Client: How does a minibinder grip a site where lysines and arginines surround exposed backbone and nonpolar patches? My target is a MOSC domain-containing protein from Gloeobacterales.

Target sequence: MDTPHTGTRFITTTEFEAALPELLTSPQTEGVLEMIVVRPKKNERRVVQEIYLACETGMEGDRWLKSDPVPKPAAQISLMNSRVLEFIAIERHRMALAGDNLIVDFDLSENNLLPGQILVIGEVLLEVTSEPHRGCRKFNERFGKDALKFINHPWRSALHLRGIYARVVKPGIVRVTDKIRKADTAPSM

Starting binder: NDLDNLTDEEKEAIIEFMEKTLIYLKEQGVDPAILEFLYDFAEAIFLYFTSDDDDDFDFIEFLFSDN

Computed backbone of the complex, before any changes:
Amino acid sequence: MDTPHTGTRFITTTEFEAALPELLTSPQTEGVLEMIVVRPKKNERRVVQEIYLACETGMEGDRWLKSDPVPKPAAQISLMNSRVLEFIAIERHRMALAGDNLIVDFDLSENNLLPGQILVIGEVLLEVTSEPHRGCRKFNERFGKDALKFINHPWRSALHLRGIYARVVKPGIVRVTDKIRKADTAPSM
Amino acid sequence: NDLDNLTDEEKEAIIEFMEKTLIYLKEQGVDPAILEFLYDFAEAIFLYFTSDDDDDFDFIEFLFSDN
């Protein structure tokens, strides 16, 4: 197969450094669910306008339930900041390649969210987990070396540029354009 | 050969050790250029450890290729 050089441009470290202050301006109190991505199987992505989230099985149709050796509860649902992802992807149709389930215009950094925080999206409640979210080889192939190194860098780990994980604690449907916000307390788990 | 036989827990421990070492070296005032080289090396190790058996990850290419 041809290399990324034959038509795919990747963001450089210098460009990311320049954009970062603007990318960090997402809302901290009320954000927006901008994209929903289902991953039915390896290397398959489906962008949908709404989806059911269940406590036991996660996102309907997502391959998380089939994870080898077993599904990790702390990694049930992935979220990524929409401004960061749009910047890294350059072209909107490439945003789903990241593989995160919920793409949100919301501040996902440790300054806003800590593990245990409950998020409300539509009727669904999610609990932020402590599961590390780190770019891997596929991210490198899709978005380039500079973006991978930038988001994985230990000096920027608190920003959660790669995203966060959560688990479903109240099931329901989420829809693109739903608001995302923090709740005061979680249901007992 | 021995790297191929590591458990997932051992791989995670090595990655954690490398990250803690980078933080320690930063606190000791090591030259930022040296820290970035060491981070590049640690990232290559991380990608090697997290590659599937079907992957042909090229460690040297990663370290020295352009974006």

Consultant: It has to replace the water around polar groups while fitting against the nonpolar ones. The structures here are modeled, so every effect on binding is a prediction, not a measurement.

Client: The first step is Y39→W. The binder's tyrosine, in helix 2, lies against target K149, N152, H153 and P154, hydrogen-bonding to the backbone of K149 and H153.

Consultant: That is computed to be unfavorable. Tryptophan keeps most of the packing but loses both hydrogen bonds, suggesting that the tyrosine hydroxyl matters.

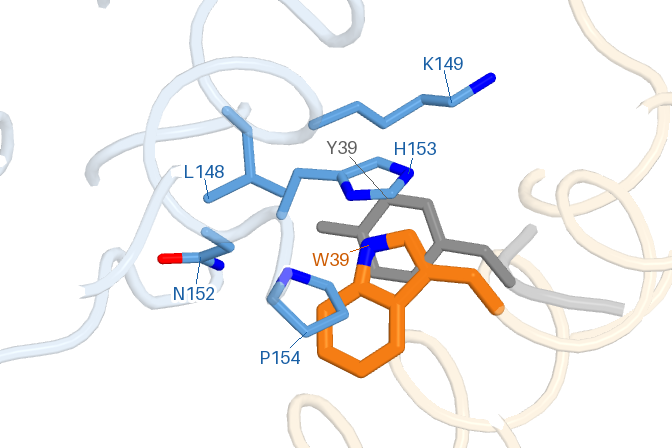
Y39→W with target L148, K149, N152, H153 and P154; the old side chain is gray, the new orange and the target blue. Only one of the repeated predictions is pictured each time, with dashes for its possible hydrogen bonds; the discussion ignores those that don't recur across predictions.

Client: What about F46→W/F62→V? In helix 2, F46 rests on target R134; in helix 3, F62 meets target N140, K145 and L148.

Consultant: The pair is computed to be unfavorable. No reliable pose emerges, so contacts cannot explain why.

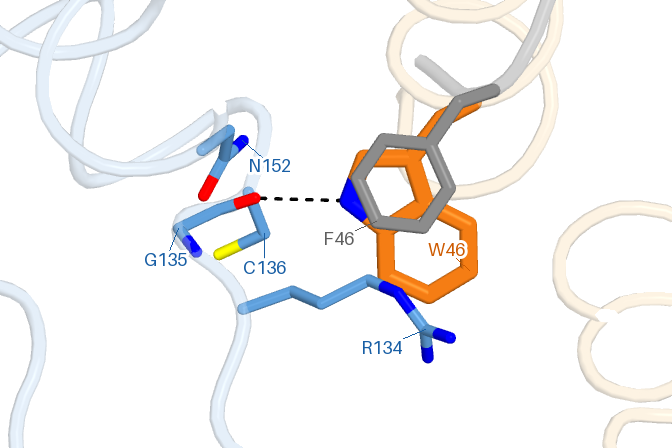
F46→W beside target R134, G135, C136 and N152.

Client: And F62→W alone, at that same N140, K145 and L148 patch?

Consultant: This is computed to be favorable and becomes the running best. Tryptophan keeps the position's backbone hydrogen bond to target K145, leans on K145 and K149, and adds a hydrogen bond to N140. Its ring NH, which phenylalanine lacks, probably helps.

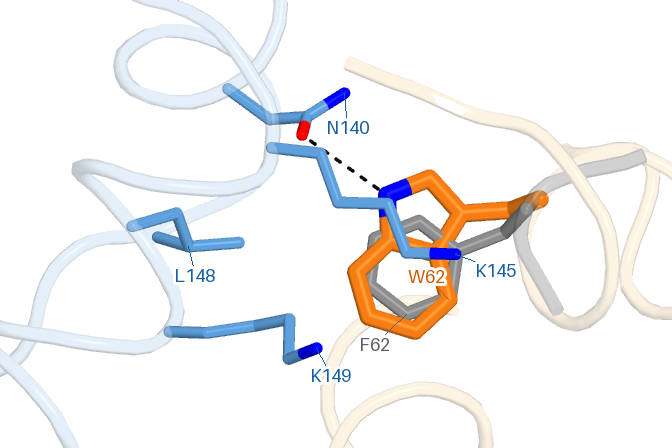
F62→W among target N140, K145, L148 and K149.

Client: Next is T50→D/D52→E, in the loop after helix 2. T50 has no steady partner, while D52 forms a salt bridge with target K42.

Consultant: Computed to be favorable, both carry forward. E52 keeps the bridge, and D50 touches target C136 and hydrogen-bonds to the R137 backbone. That may anchor the loop, though this step cannot separate the substitutions.

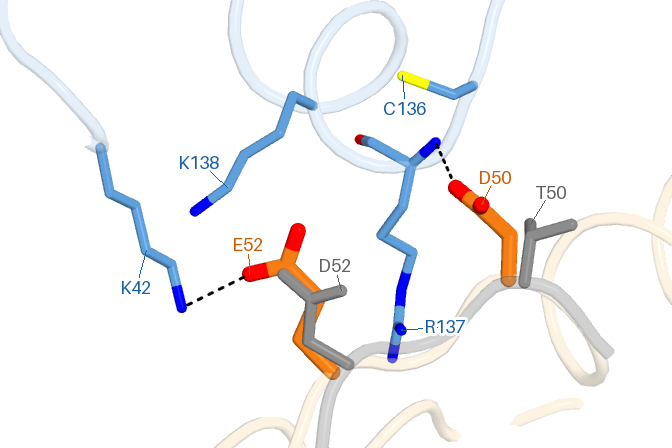
T50→D/D52→E near target K42, C136, R137 and K138.

Client: How does I15→Y/L63→N fare? I15, in helix 1, grazes target R134, and the backbone of L63, in helix 3, hydrogen-bonds to target K145.

Consultant: It is computed to be strongly unfavorable. The binder cannot be placed with confidence, leaving the cause open.

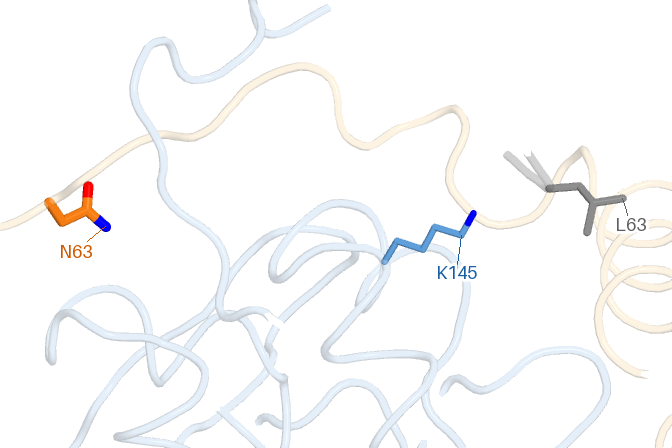
L63→N near target K145, overlaid on the earlier design's pose.

Client: Consider E52→D/W62→F. E52 pairs with target K42, and W62 contacts target N140, K145 and K149.

Consultant: Restoring these starting residues is computed to be unfavorable. D52 scarcely reaches K42, and F62 still packs but makes no hydrogen bond to N140. Either loss could contribute.

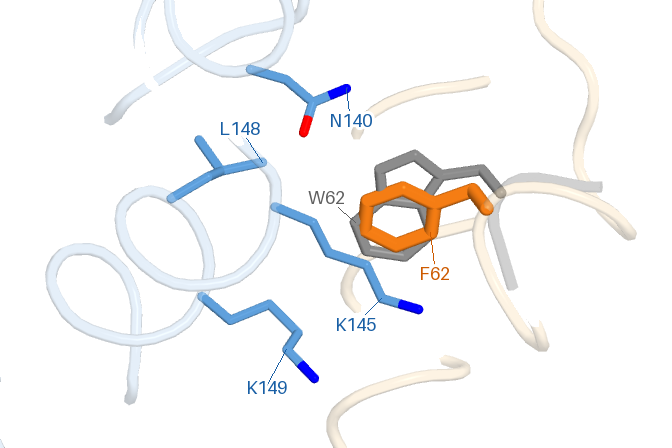
W62→F with target N140, K145, L148 and K149.

Client: What of I15→V/E36→D/F46→Y/E52→M? I15 skims target R134, E36 in helix 2 hydrogen-bonds to target H153, F46 covers target R134 through C136, and E52 bridges to target K42.

Consultant: Together they are computed to be unfavorable. V15 still skims R134, and Y46 adds a hydrogen bond to the target's G135 backbone, but the shorter D36 and uncharged M52 lose their partners. Those losses may outweigh the gain.

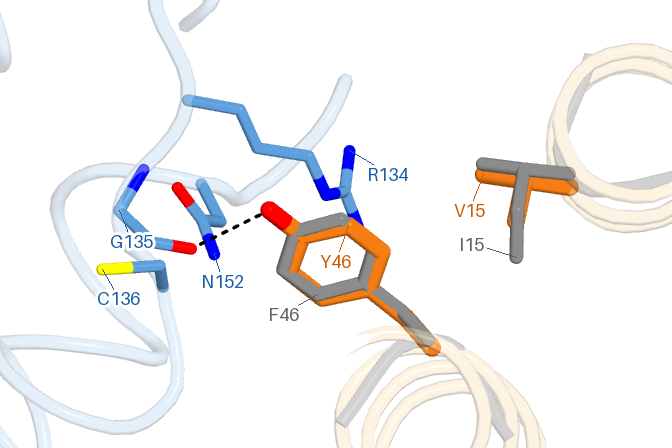
I15→V/F46→Y near target R134, G135, C136 and N152.

Client: Then E12→D/L22→V/E43→D/E52→L? In helix 1, E12 brushes target K72 and L22 brushes target P154 and W155. In helix 2, E43 bridges to target R134, touches L148 and hydrogen-bonds to N152. E52 still pairs with target K42.

Consultant: This set is computed to be strongly unfavorable and yields no dependable pose. Shortening one bridging acid and removing another might be costly, but no substitution can be singled out.

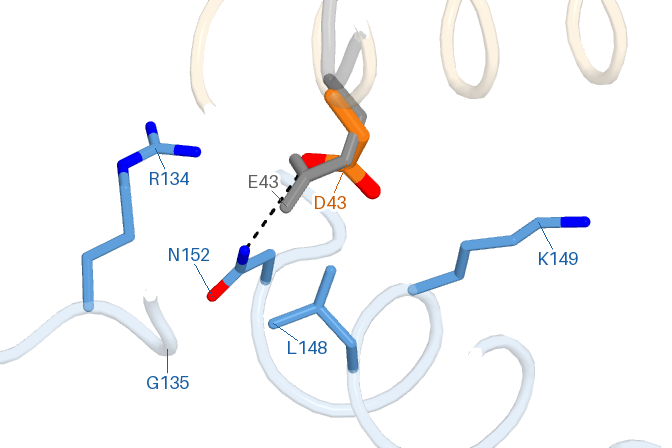
E43→D with target R134, G135, L148, K149 and N152.

Client: What does F46→H do, where phenylalanine lies across target R134, G135 and C136?

Consultant: Histidine is computed to be favorable and joins the running best. It touches R134 and hydrogen-bonds to it, while binder L47 gains contact with target C136 and the backbone of binder D50 bonds to target R137. A smaller side chain may let these neighbors settle.

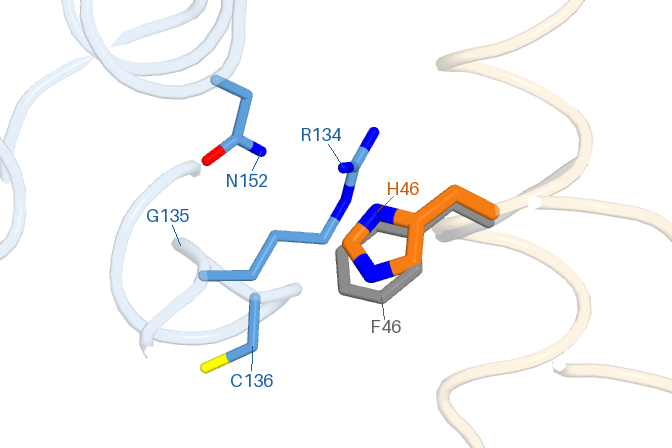
F46→H beside target R134, G135, C136 and N152.

Client: Now take L35→Y/H46→L/F57→Q/W62→Q. L35 in helix 2 rests on target W155, H46 on target R134, and loop residue F57 on target R137; W62 bonds to target N140 and K145.

Consultant: The combination is computed to be strongly unfavorable. There is no trustworthy pose to inspect, though disturbing several packing sites at once is a plausible cause.

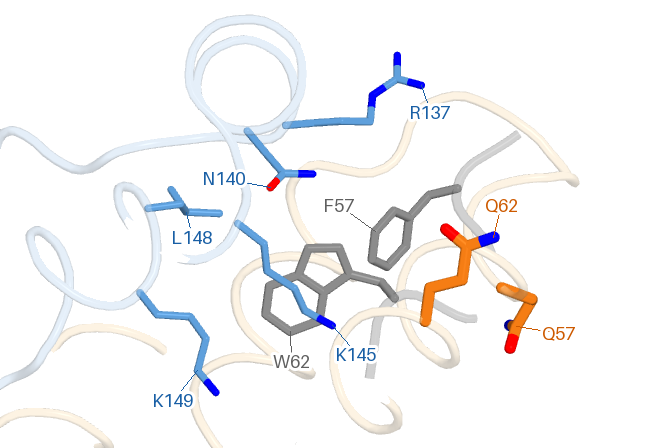
F57→Q/W62→Q near target R137, N140, K145, L148 and K149.

Client: And H46→A/D53→V? H46 hydrogen-bonds to target R134, and loop residue D53 has a salt bridge with target K42.

Consultant: The result is computed to be about neutral, so the running best stands. A46 hardly meets R134 and V53 has no steady partner, but binder I15, E19 and L22 gain packing on target R134, P154 and W155, respectively. Helix 1 may be compensating.

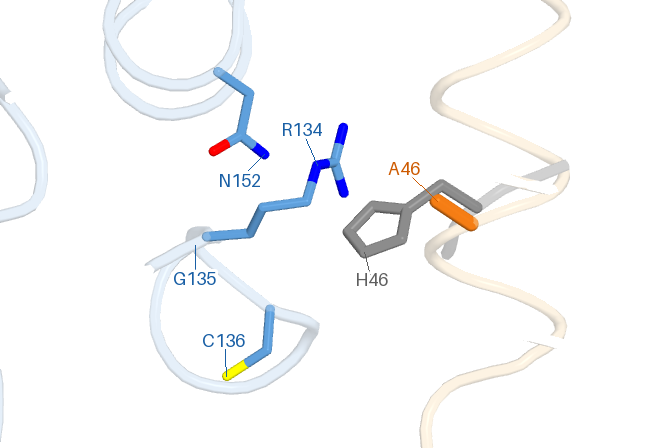
H46→A with target R134, G135, C136 and N152.

Client: How about D50→V? The aspartate sits against target C136 and R137, sharing hydrogen bonds with the latter.

Consultant: Valine is computed to be unfavorable. It only grazes both residues, and the hydrogen bonds disappear. This single substitution suggests that the position needs a side chain able to accept a bond from the target's backbone.

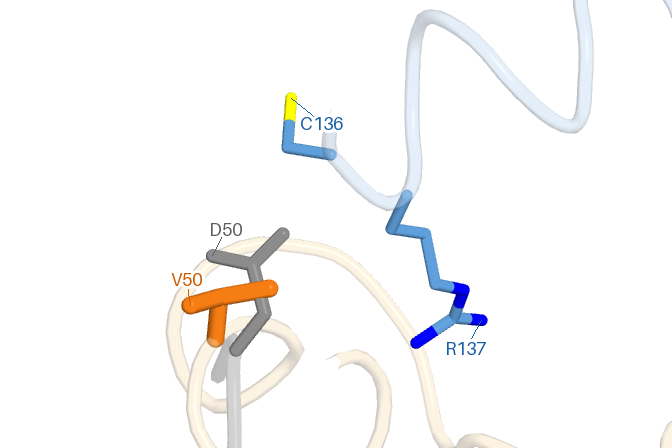
D50→V beside target C136 and R137.

Client: What happens with E43→V/W62→F? E43 engages target R134, L148 and N152, and W62 engages target N140, K145 and K149.

Consultant: It is computed to make little difference, and neither is kept. V43 brushes target L148 and K149, while F62 holds only K145. Binder E12 gains a salt bridge to R134 and helix 1 adds packing, perhaps offsetting the lost bonds.

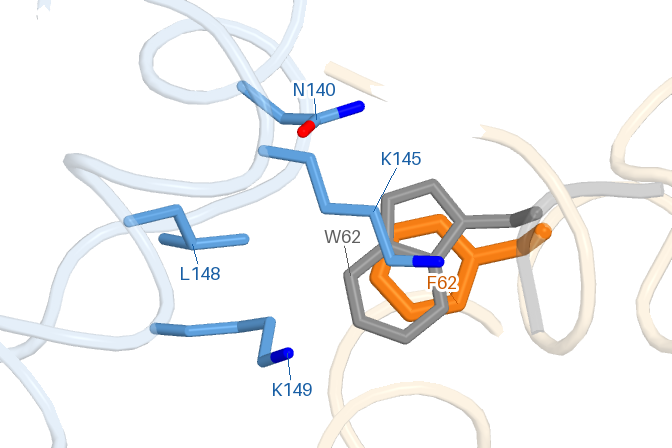
W62→F among target N140, K145, L148 and K149.

Client: Next comes M18→N/T21→Q/D55→E/F59→M. Loop residue D55 lightly touches target R137; M18 and T21 in helix 1 and F59 in helix 3 have no steady target contact.

Consultant: This step is computed to be favorable, and all four carry forward. Only E55 engages the target, through its own backbone, at R137. Binder E12 gains a bridge to target R134, and binder I15 and L22 gain packing, while binder E43 and H46 lose their polar links to R134. The benefit may be an indirect adjustment of fit.

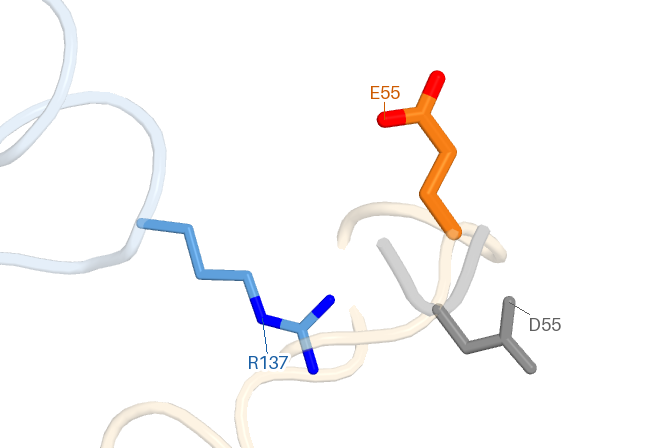
D55→E beside target R137.

Client: And I34→E, at a helix 2 position with no lasting target contact?

Consultant: It is computed to be essentially neutral and is not kept. Glutamate finds no partner either, so its charge probably lies too far away to help.

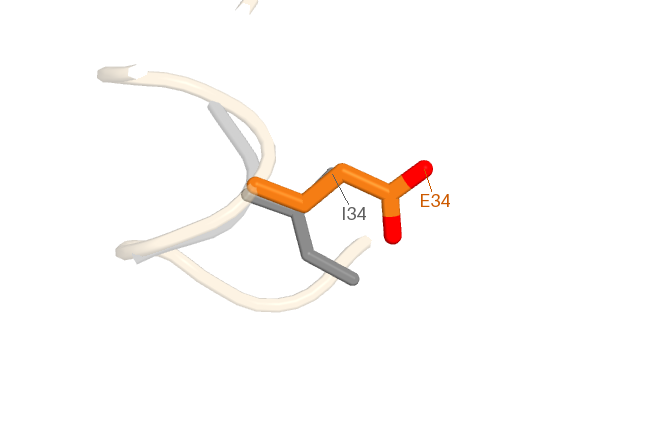
I34→E, with no target residue close enough to draw.

Client: Which design is best overall?

Consultant: The one carrying M18→N/T21→Q/F46→H/T50→D/D52→E/D55→E/F59→M/F62→W. It is computed to be far more favorable than the start, with a confidently predicted interface.

Its sequence: NDLDNLTDEEKEAIIEFNEKQLIYLKEQGVDPAILEFLYDFAEAIHLYFDSEDDEDFDMIEWLFSDN

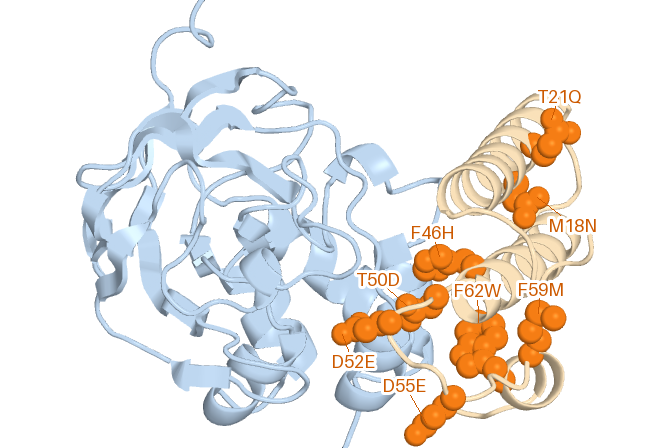
The final complex, with the target pale blue, the binder pale orange and side chains that differ from the start as orange spheres.

Client: So what does this target want from a binder?

Consultant: The predictions favor side chains that both pack and hydrogen-bond. Single substitutions support tyrosine at binder position 39 against the target's K149 and H153 backbone, aspartate at 50 against the R137 backbone, and tryptophan at 62 beside N140. At 46, beside target R134, they favor histidine over phenylalanine, though its hydrogen bond appears dispensable.

Around these, the modeled interface pairs binder acids E12 and E19 with target R134, D40 with target K149, and E36 with target H153. Nonpolar binder residues L22, I23 and L35 cover target W155, while L47 and F57 lie against target R137. None of these is tested alone.

The predictions argue against tryptophan at 39, valine at 50 and, less certainly, larger rings at 46 or shortening and removing several contacting acids together. Negative charge appears most useful where it has a specific partner within reach.